Student: The target is a ureidoglycolate hydrolase from Pseudomonadota, possibly just one domain: MNPRFAPWPAAADEVAEPARALTVEALTAEAFAPFGRVLGGGYDPTVTGFSHPGSDFWHVHDFDAGTGGQVEVLWVNYRNDSLRLRVLEAHWLTEQAIVPLGGEIVHVVCPGRDDDPRTPDLARLRAFRVGDGQGVCMQPGCWHASFVLAGQTTCLMLTRHSTTADLVEALQGRHDAVESSIVELAALGEGEVALQV

The starting binder is a nanobody: QVQLQESGGGLVQAGGSLRLSCTTSGLPFSNARMSWFRQAPGEEREFVGAIYKSTGRTDYADSVKGRFTISRDNAKNTFYLQMNSLKTEDTAVYYCAARAIFGIGGDIELVYWGQGTQVTVSS

This is the structural model for those sequences.
Amino acid sequence: MNPRFAPWPAAADEVAEPARALTVEALTAEAFAPFGRVLGGGYDPTVTGFSHPGSDFWHVHDFDAGTGGQVEVLWVNYRNDSLRLRVLEAHWLTEQAIVPLGGEIVHVVCPGRDDDPRTPDLARLRAFRVGDGQGVCMQPGCWHASFVLAGQTTCLMLTRHSTTADLVEALQGRHDAVESSIVELAALGEGEVALQV
Amino acid sequence: QVQLQESGGGLVQAGGSLRLSCTTSGLPFSNARMSWFRQAPGEEREFVGAIYKSTGRTDYADSVKGRFTISRDNAKNTFYLQMNSLKTEDTAVYYCAARAIFGIGGDIELVYWGQGTQVTVSS
Repeated sequence: MNPRFAPWPAAADEVAEPARALTVEALTAEAFAPFGRVLGGGYDPTVTGFSHPGSDFWHVHDFDAGTGGQVEVLWVNYRNDSLRLRVLEAHWLTEQAIVPLGGEIVHVVCPGRDDDPRTPDLARLRAFRVGDGQGVCMQPGCWHASFVLAGQTTCLMLTRHSTTADLVEALQGRHDAVESSIVELAALGEGEVALQV
Repeated sequence: QVQLQESGGGLVQAGGSLRLSCTTSGLPFSNARMSWFRQAPGEEREFVGAIYKSTGRTDYADSVKGRFTISRDNAKNTFYLQMNSLKTEDTAVYYCAARAIFGIGGDIELVYWGQGTQVTVSS
């Protein structure tokens, strides 16, 4: 039997505590700074680069896949339009960059607790609209989840090859993820978070 | 492969107590939620209670709160349902279940069920 898709009684999966709401913010470098960097935006003449009528190019970020890591270009199709946060994940060895190739995502982030980074600090949870020629690069240990408003948004992702392989093995039921952590909000006594656009 | 085996069911008088066990093997997920469900004849399965493997947080249906307690022994890969002050309405087949949830917004679920154990509460 393939247990991945076996039904679970709906009422049994809900936390007793009420859902709370989180307003989705516009993406700015200042607001995102605790989590990492905003990628893209307008040409920046203060960094290494060059501008002429045919094109601009400029430095944005040196991506870090971590010691011994091989940088991986990954393609992601996001389709979850529930806007209901139940699960967060974090990657411990690598930064992770996400750039929508068209359209938008709603990207949810929070830091780990100061005294225990392996637990997301839900008091500092924030959500951003990411698109319009921009992306984000999260630092290692940033707890996150991504949603769409409707349909499908395809994103380019930079990450670490071993992190992807490890997570795929975990999703196939072979072992716990080692390079990543996955936390259900209900396990922390928290209800679902409704993301308000 | 994941296996869940219930034990400890039987016949008990109203007001009595019974302890069910669920022994797991091959369950690799530290984020699993271990649950007890029950099903009376002609009824749908109903949630009894759960324990999160990672945090030890428990949750109970209103109908059993204060009478039933779920606990774990991680060294033995075993979860327990202690049932006290039993009522005839508690008569059912009791199932152990494990769920791990992944994916963006929790859209991937891995769910495993035990075979069930009969509990009969006589008046």

Where does it sit?

Tutor: Numbering sequentially along each chain, its CDR1 meets the target's loop at Gly173 to Asp176, and CDR2 lies against Ala186 to Gly189. CDR3 reaches the target's Arg86, Val87, Leu171 and Glu184, while framework residues help cover its Trp8 and Pro9. These structures and all the outcomes are predictions, with no measured affinities behind them. Each mutant is built on and compared with the template, the best binder so far.

Student: After mutating Arg99 to Gln in CDR3, does the binder attach better?

Tutor: No, it is predicted to attach less well. Arg99 rests against the target's Trp8 and forms a salt bridge with Glu184, despite the like charge of Arg86 nearby. Shorter, neutral Gln only grazes the target's Glu14. The binder's Arg33 takes up Glu184, apparently without making good the loss.

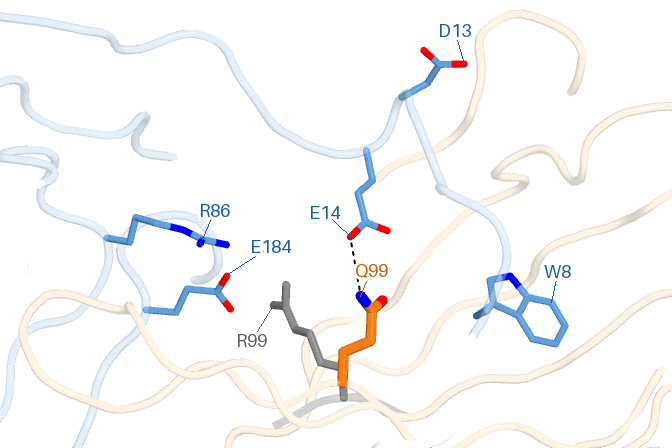
Arg99 to Gln near the target's Trp8, Arg86 and Glu184, with the old side chain gray, the new one orange and target residues blue. In every panel, a dashed line is a polar contact in that particular model; only those that persist from model to model count as bonds in the text.

Student: Would Asp107 to Ser make binding worse or better?

Tutor: Neither, in the prediction. This CDR3 Asp hardly reaches the target's Asn80, and Ser only brushes Asn80 and Arg86, so little seems to be given up or gained.

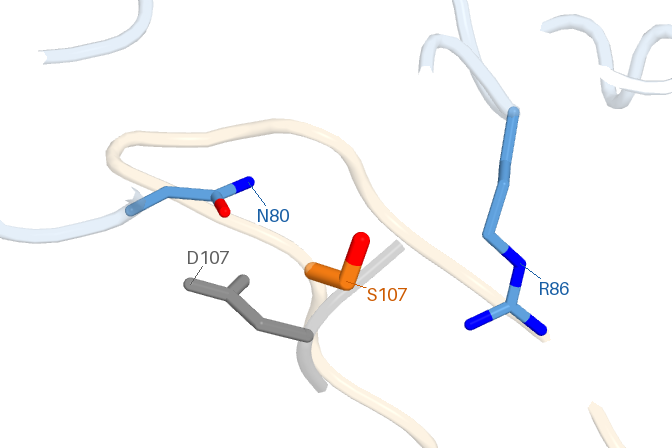
Asp107 to Ser beside the target's Asn80 and Arg86.

Student: What's the likely effect of combining Ile104 to Leu, Gly105 to Ala, Asp107 to Glu and Glu109 to Ser?

Tutor: Likely no real change in predicted binding. Within CDR3, Leu104 finds the target's Leu171 and Glu107 hydrogen-bonds to Asn80, which Ala105, like Gly, merely skims. But Ser109 gives up a salt bridge to the target's Arg86. Gains and losses may cancel, and the template stays.

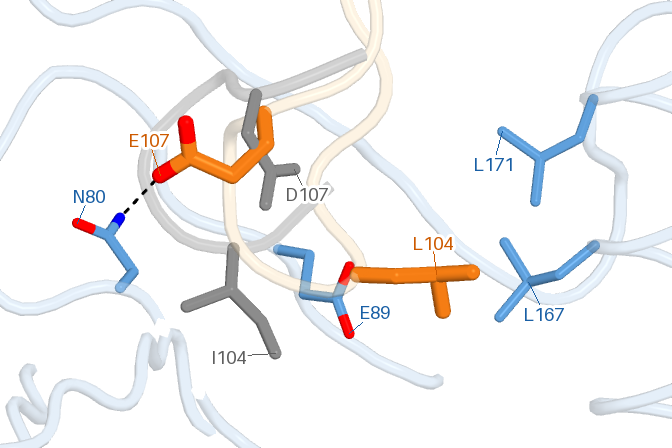
Ile104 to Leu and Asp107 to Glu near the target's Asn80 and Leu171, with the old binder laid onto the new pose.

Student: Is Ser35 to Phe expected to enhance or reduce affinity?

Tutor: It is expected to reduce it. Both side chains touch the target's Trp8 from CDR1, so the contacts don't explain the drop. Perhaps a ring is too bulky there.

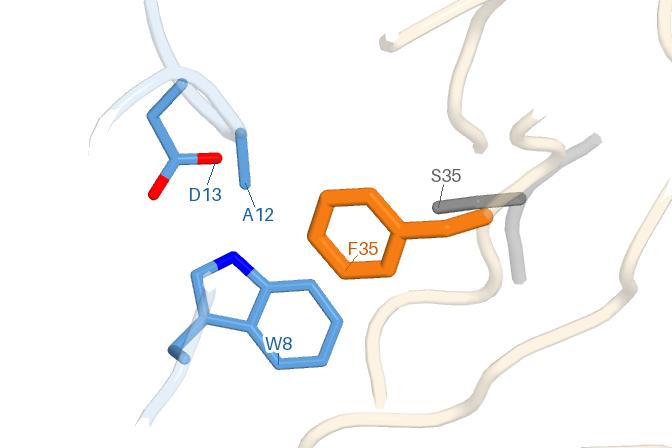
Ser35 to Phe beside the target's Trp8, Ala12 and Asp13.

Student: Is binding stronger or weaker with Asn31 to Arg?

Tutor: Weaker, as modelled. Arg leans on the target's Ile182, which Asn scarcely reaches, but the binder shifts. Its Phe102 loses Ile182, while Pro28 and Phe29 lose the target's His175 and Gly173 respectively. The long side chain seems to displace more useful contacts.

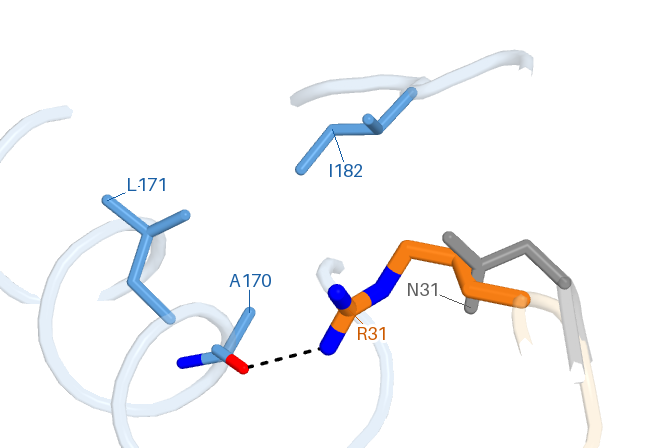
Asn31 to Arg near the target's Ala170, Leu171 and Ile182.

Student: Does the binder attach better after Tyr52 to Arg?

Tutor: No, it is predicted to attach far less well. In CDR2, Tyr52 lies against the target's Ala186 and Ala187, whereas the mutant cannot be placed reliably at all. A flexible, charged side chain plausibly suits that small nonpolar patch poorly.

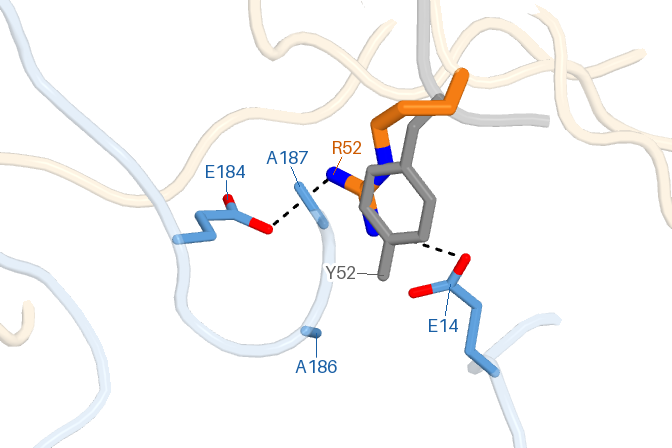
Tyr52 to Arg near the target's Glu184, Ala186 and Ala187.

Student: Would Pro28 to Tyr, Ser30 to Asn, Arg33 to Lys and Ile104 to Leu together make binding worse or better?

Tutor: Better, by prediction, so this becomes the template. In CDR1, Tyr28 covers the target's Arg174 as well as Gly173 and His175. Asn30 keeps the backbone hydrogen bond to the target's Asp176 but loses Ser's side-chain bond. Lys33 pairs with both Asp13 and Glu14 on the target, where Arg reaches only Asp13. Leu104, unlike Ile, nestles against the target's Leu171, and its backbone bonds to Glu89. No single mutation can take the credit.

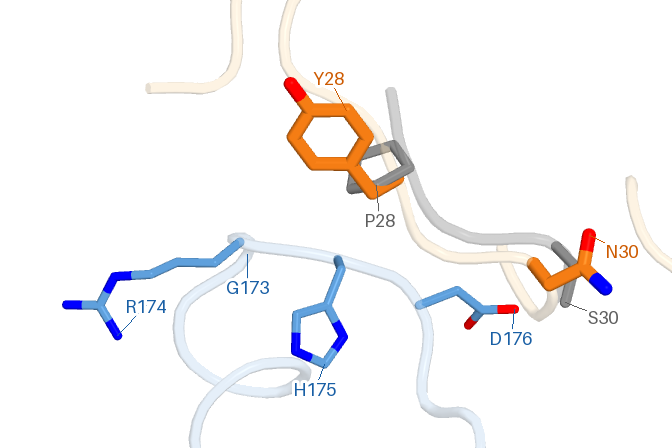
Pro28 to Tyr and Ser30 to Asn along the target's Gly173 to Asp176.

Student: What's the likely effect of Phe29 to Tyr?

Tutor: Likely a gain in predicted binding, and it carries forward. Phe simply touches the target's Gly173. Tyr sits against Ala170 and hydrogen-bonds to the backbone of both Ala170 and Gly173. Adding a hydroxyl probably anchors CDR1 by satisfying exposed backbone groups.

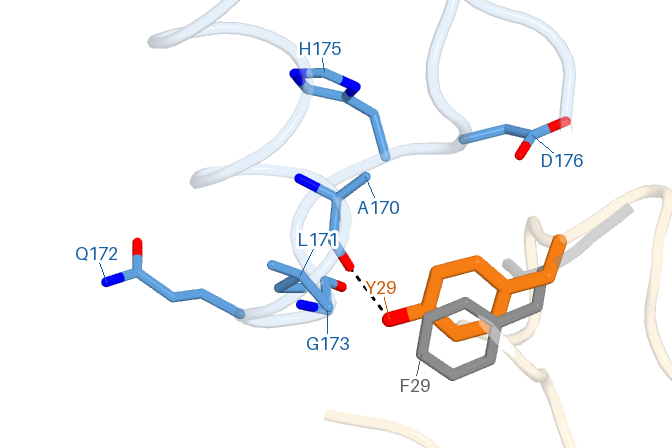
Phe29 to Tyr beside the target's Ala170 and Gly173.

Student: Is Asp107 to Ile expected to enhance or reduce affinity?

Tutor: It is expected to enhance it, and Ile107 joins the template. In the preceding template, Asp107 forms a salt bridge with the target's Arg86. Ile trades that for nonpolar contact with Arg86 and Val87. Arginine has a hydrocarbon stem, and covering it along with a valine may be worth more than the charge pair. Ser's lack of effect on the starting binder fits that reading.

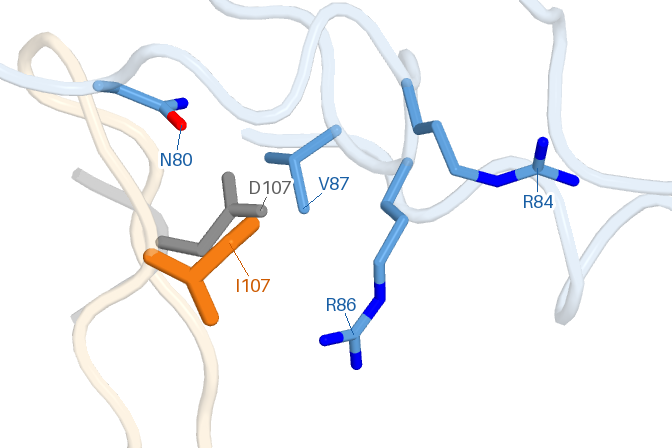
Asp107 to Ile beside the target's Arg86 and Val87.

Student: Is binding stronger or weaker with Tyr29 to Gln, Ala97 to Ile, Arg99 to Tyr and Tyr112 to His combined?

Tutor: Much weaker, as computed. Gln29 keeps only the hydrogen bond to the target's Ala170. Ile97 and Tyr99 both lose the target's Trp8, and Tyr99 gives up the Glu184 salt bridge while bonding to Arg86. His112 newly touches the target's Arg4. The binder shifts, pulling its Ser35 off Trp8 and its Phe37 off Pro9. Loosening that patch may matter greatly, but the blame can't be apportioned.

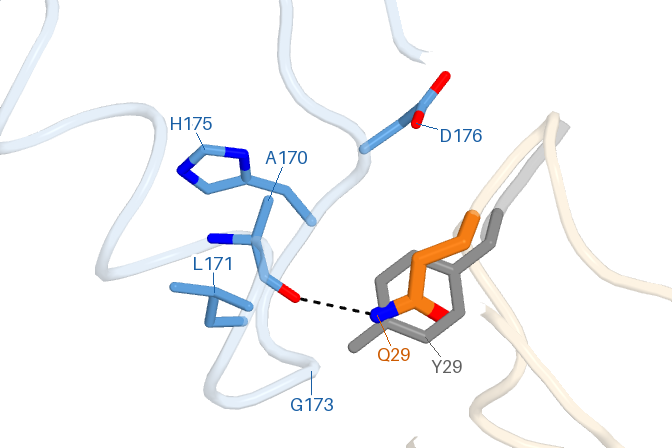
Tyr29 to Gln near the target's Ala170, Gly173 and Asp176.

Student: After Tyr52 to Met, does the binder attach better?

Tutor: No, predicted attachment is far poorer, again without a dependable placement. Met is nonpolar, so Arg's charge is unlikely to be the whole problem here. The target's Ala186 and Ala187 may need a broad, rigid ring, which neither replacement offers.

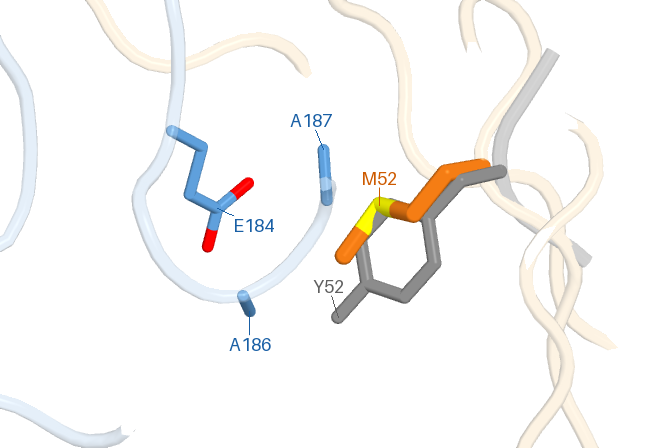
Tyr52 to Met near the target's Ala186 and Ala187.

Student: Would Tyr29 to Phe, Asn30 to Ser, Arg57 to Tyr and Gly103 to Ala together make binding worse or better?

Tutor: Worse, in the model. Phe29 loses both hydrogen bonds to the target's backbone, and Tyr57 forfeits a salt bridge to Glu17 while adding contact with Ala187. Ser30 regains its side-chain bond to the target's Asp176, and Ala103 settles against Val87, evidently without compensating. This agrees with the earlier gain from Tyr29, though it doesn't isolate that position.

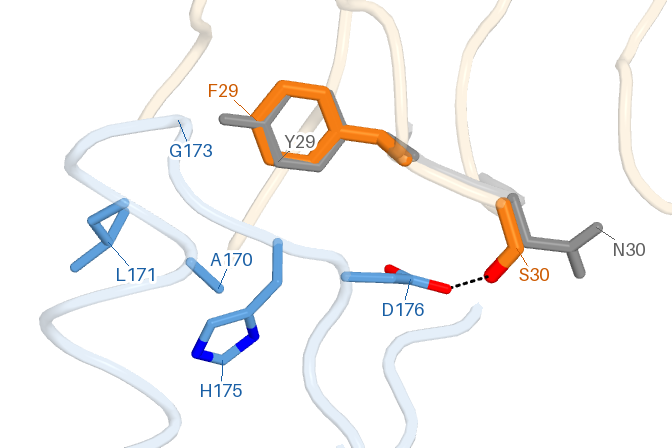
Tyr29 to Phe and Asn30 to Ser near the target's Ala170, Gly173 and Asp176.

Student: What's the likely effect of Tyr112 to His alone?

Tutor: Likely a loss in predicted binding. Neither side chain has a lasting target contact, so the cause is unclear. Elsewhere, amid some new contacts, the binder's Tyr29 stops resting on the target's Ala170 and Asp176, and its Ile101 leaves Glu184. Tyr112 might help shape CDR3.

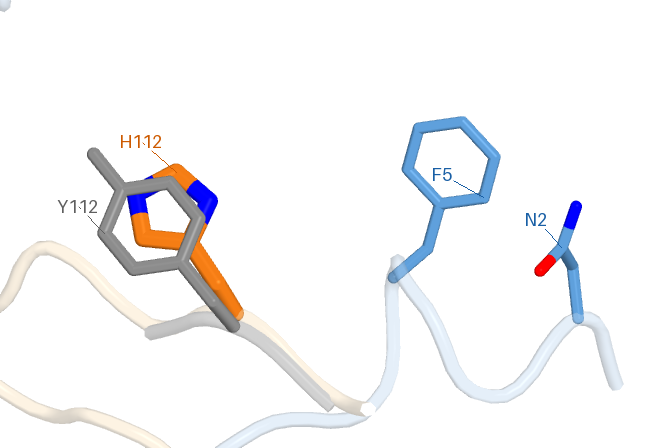
Tyr112 to His near the target's Asn2 and Phe5.

Student: Is Arg57 to Pro expected to enhance or reduce affinity?

Tutor: It is expected to reduce it. Arg57 pairs with the target's Glu17 and touches Gly189, while Pro meets only Ala187, which the binder's Thr55 no longer rests against. The missing charge probably contributes, as it may with Tyr57, and proline could also distort CDR2.

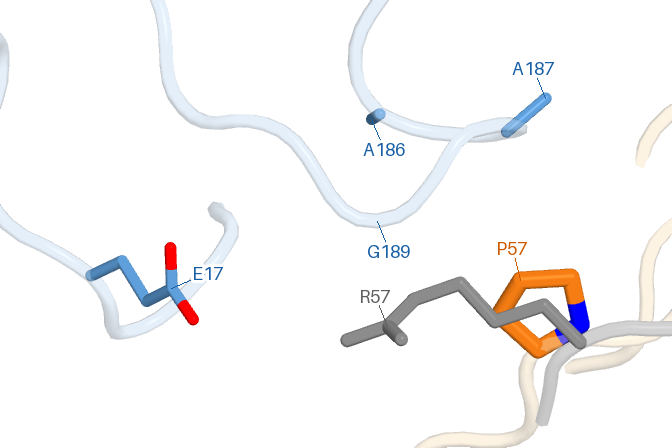
Arg57 to Pro near the target's Glu17, Ala187 and Gly189.

Student: Is binding stronger or weaker with Leu110 to Asp?

Tutor: Far weaker, by prediction. This CDR3 Leu lies against the target's Leu171. Asp instead forms a salt bridge with the target's Arg4, and the binder's Tyr29 loses both its hydrogen bonds to the target's backbone. The new charge pair seems a poor exchange for a hydrophobic contact that may also steady CDR1's grip.

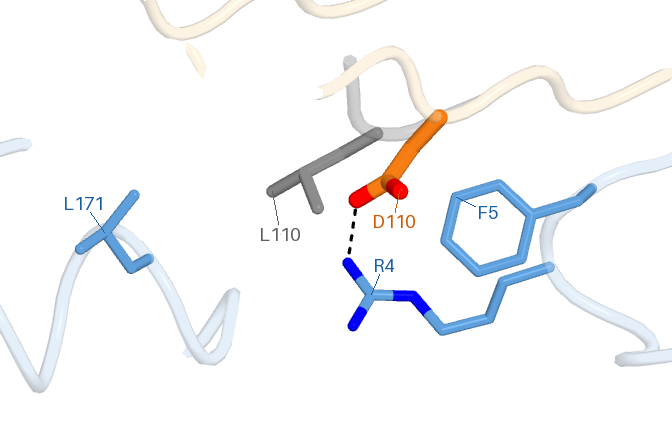
Leu110 to Asp near the target's Arg4 and Leu171.

Student: Which design comes out best overall?

Tutor: The template carrying Pro28 to Tyr, Phe29 to Tyr, Ser30 to Asn, Arg33 to Lys, Ile104 to Leu and Asp107 to Ile. It has a confidently modelled interface and is predicted to bind far better than the starting nanobody: QVQLQESGGGLVQAGGSLRLSCTTSGLYYNNAKMSWFRQAPGEEREFVGAIYKSTGRTDYADSVKGRFTISRDNAKNTFYLQMNSLKTEDTAVYYCAARAIFGLGGIIELVYWGQGTQVTVSS

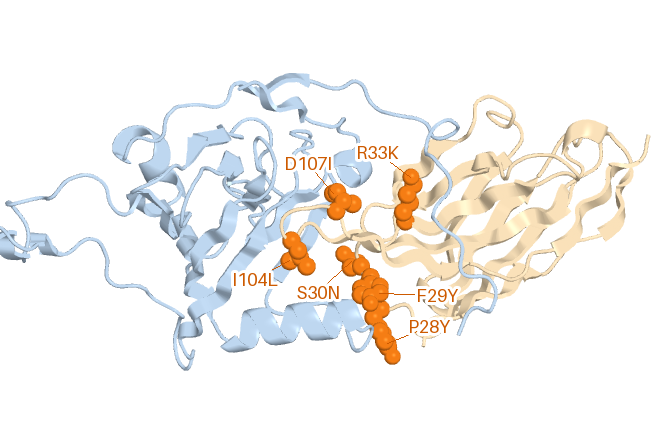
The whole final complex, with the target pale blue, the binder pale orange and side chains that differ from the start as orange spheres.

Student: So what does this target want from a binder?

Tutor: The predictions favor Tyr at binder position 29, bonding to the target's backbone at Ala170 and Gly173, and Tyr at 52 over Ala186 and Ala187. They favor hydrophobic CDR3 side chains: Ile107 against the target's Arg86 and Val87, and Leu110 alongside Phe102 and Leu104 at its Leu171. Arg belongs at binder positions 99 and 57, facing the target's Glu184 and Glu17, while Ser35 and Ala97 leave room for its Trp8. Tyr28, Asn30, Lys33 and Leu104 are supported only as a group.

They disfavor bulk at binder positions 31 and 35, flexible replacements for Tyr52, Pro at 57, His at 112 and an acid at 110. On this surface, an added salt bridge appears not to repay lost nonpolar packing.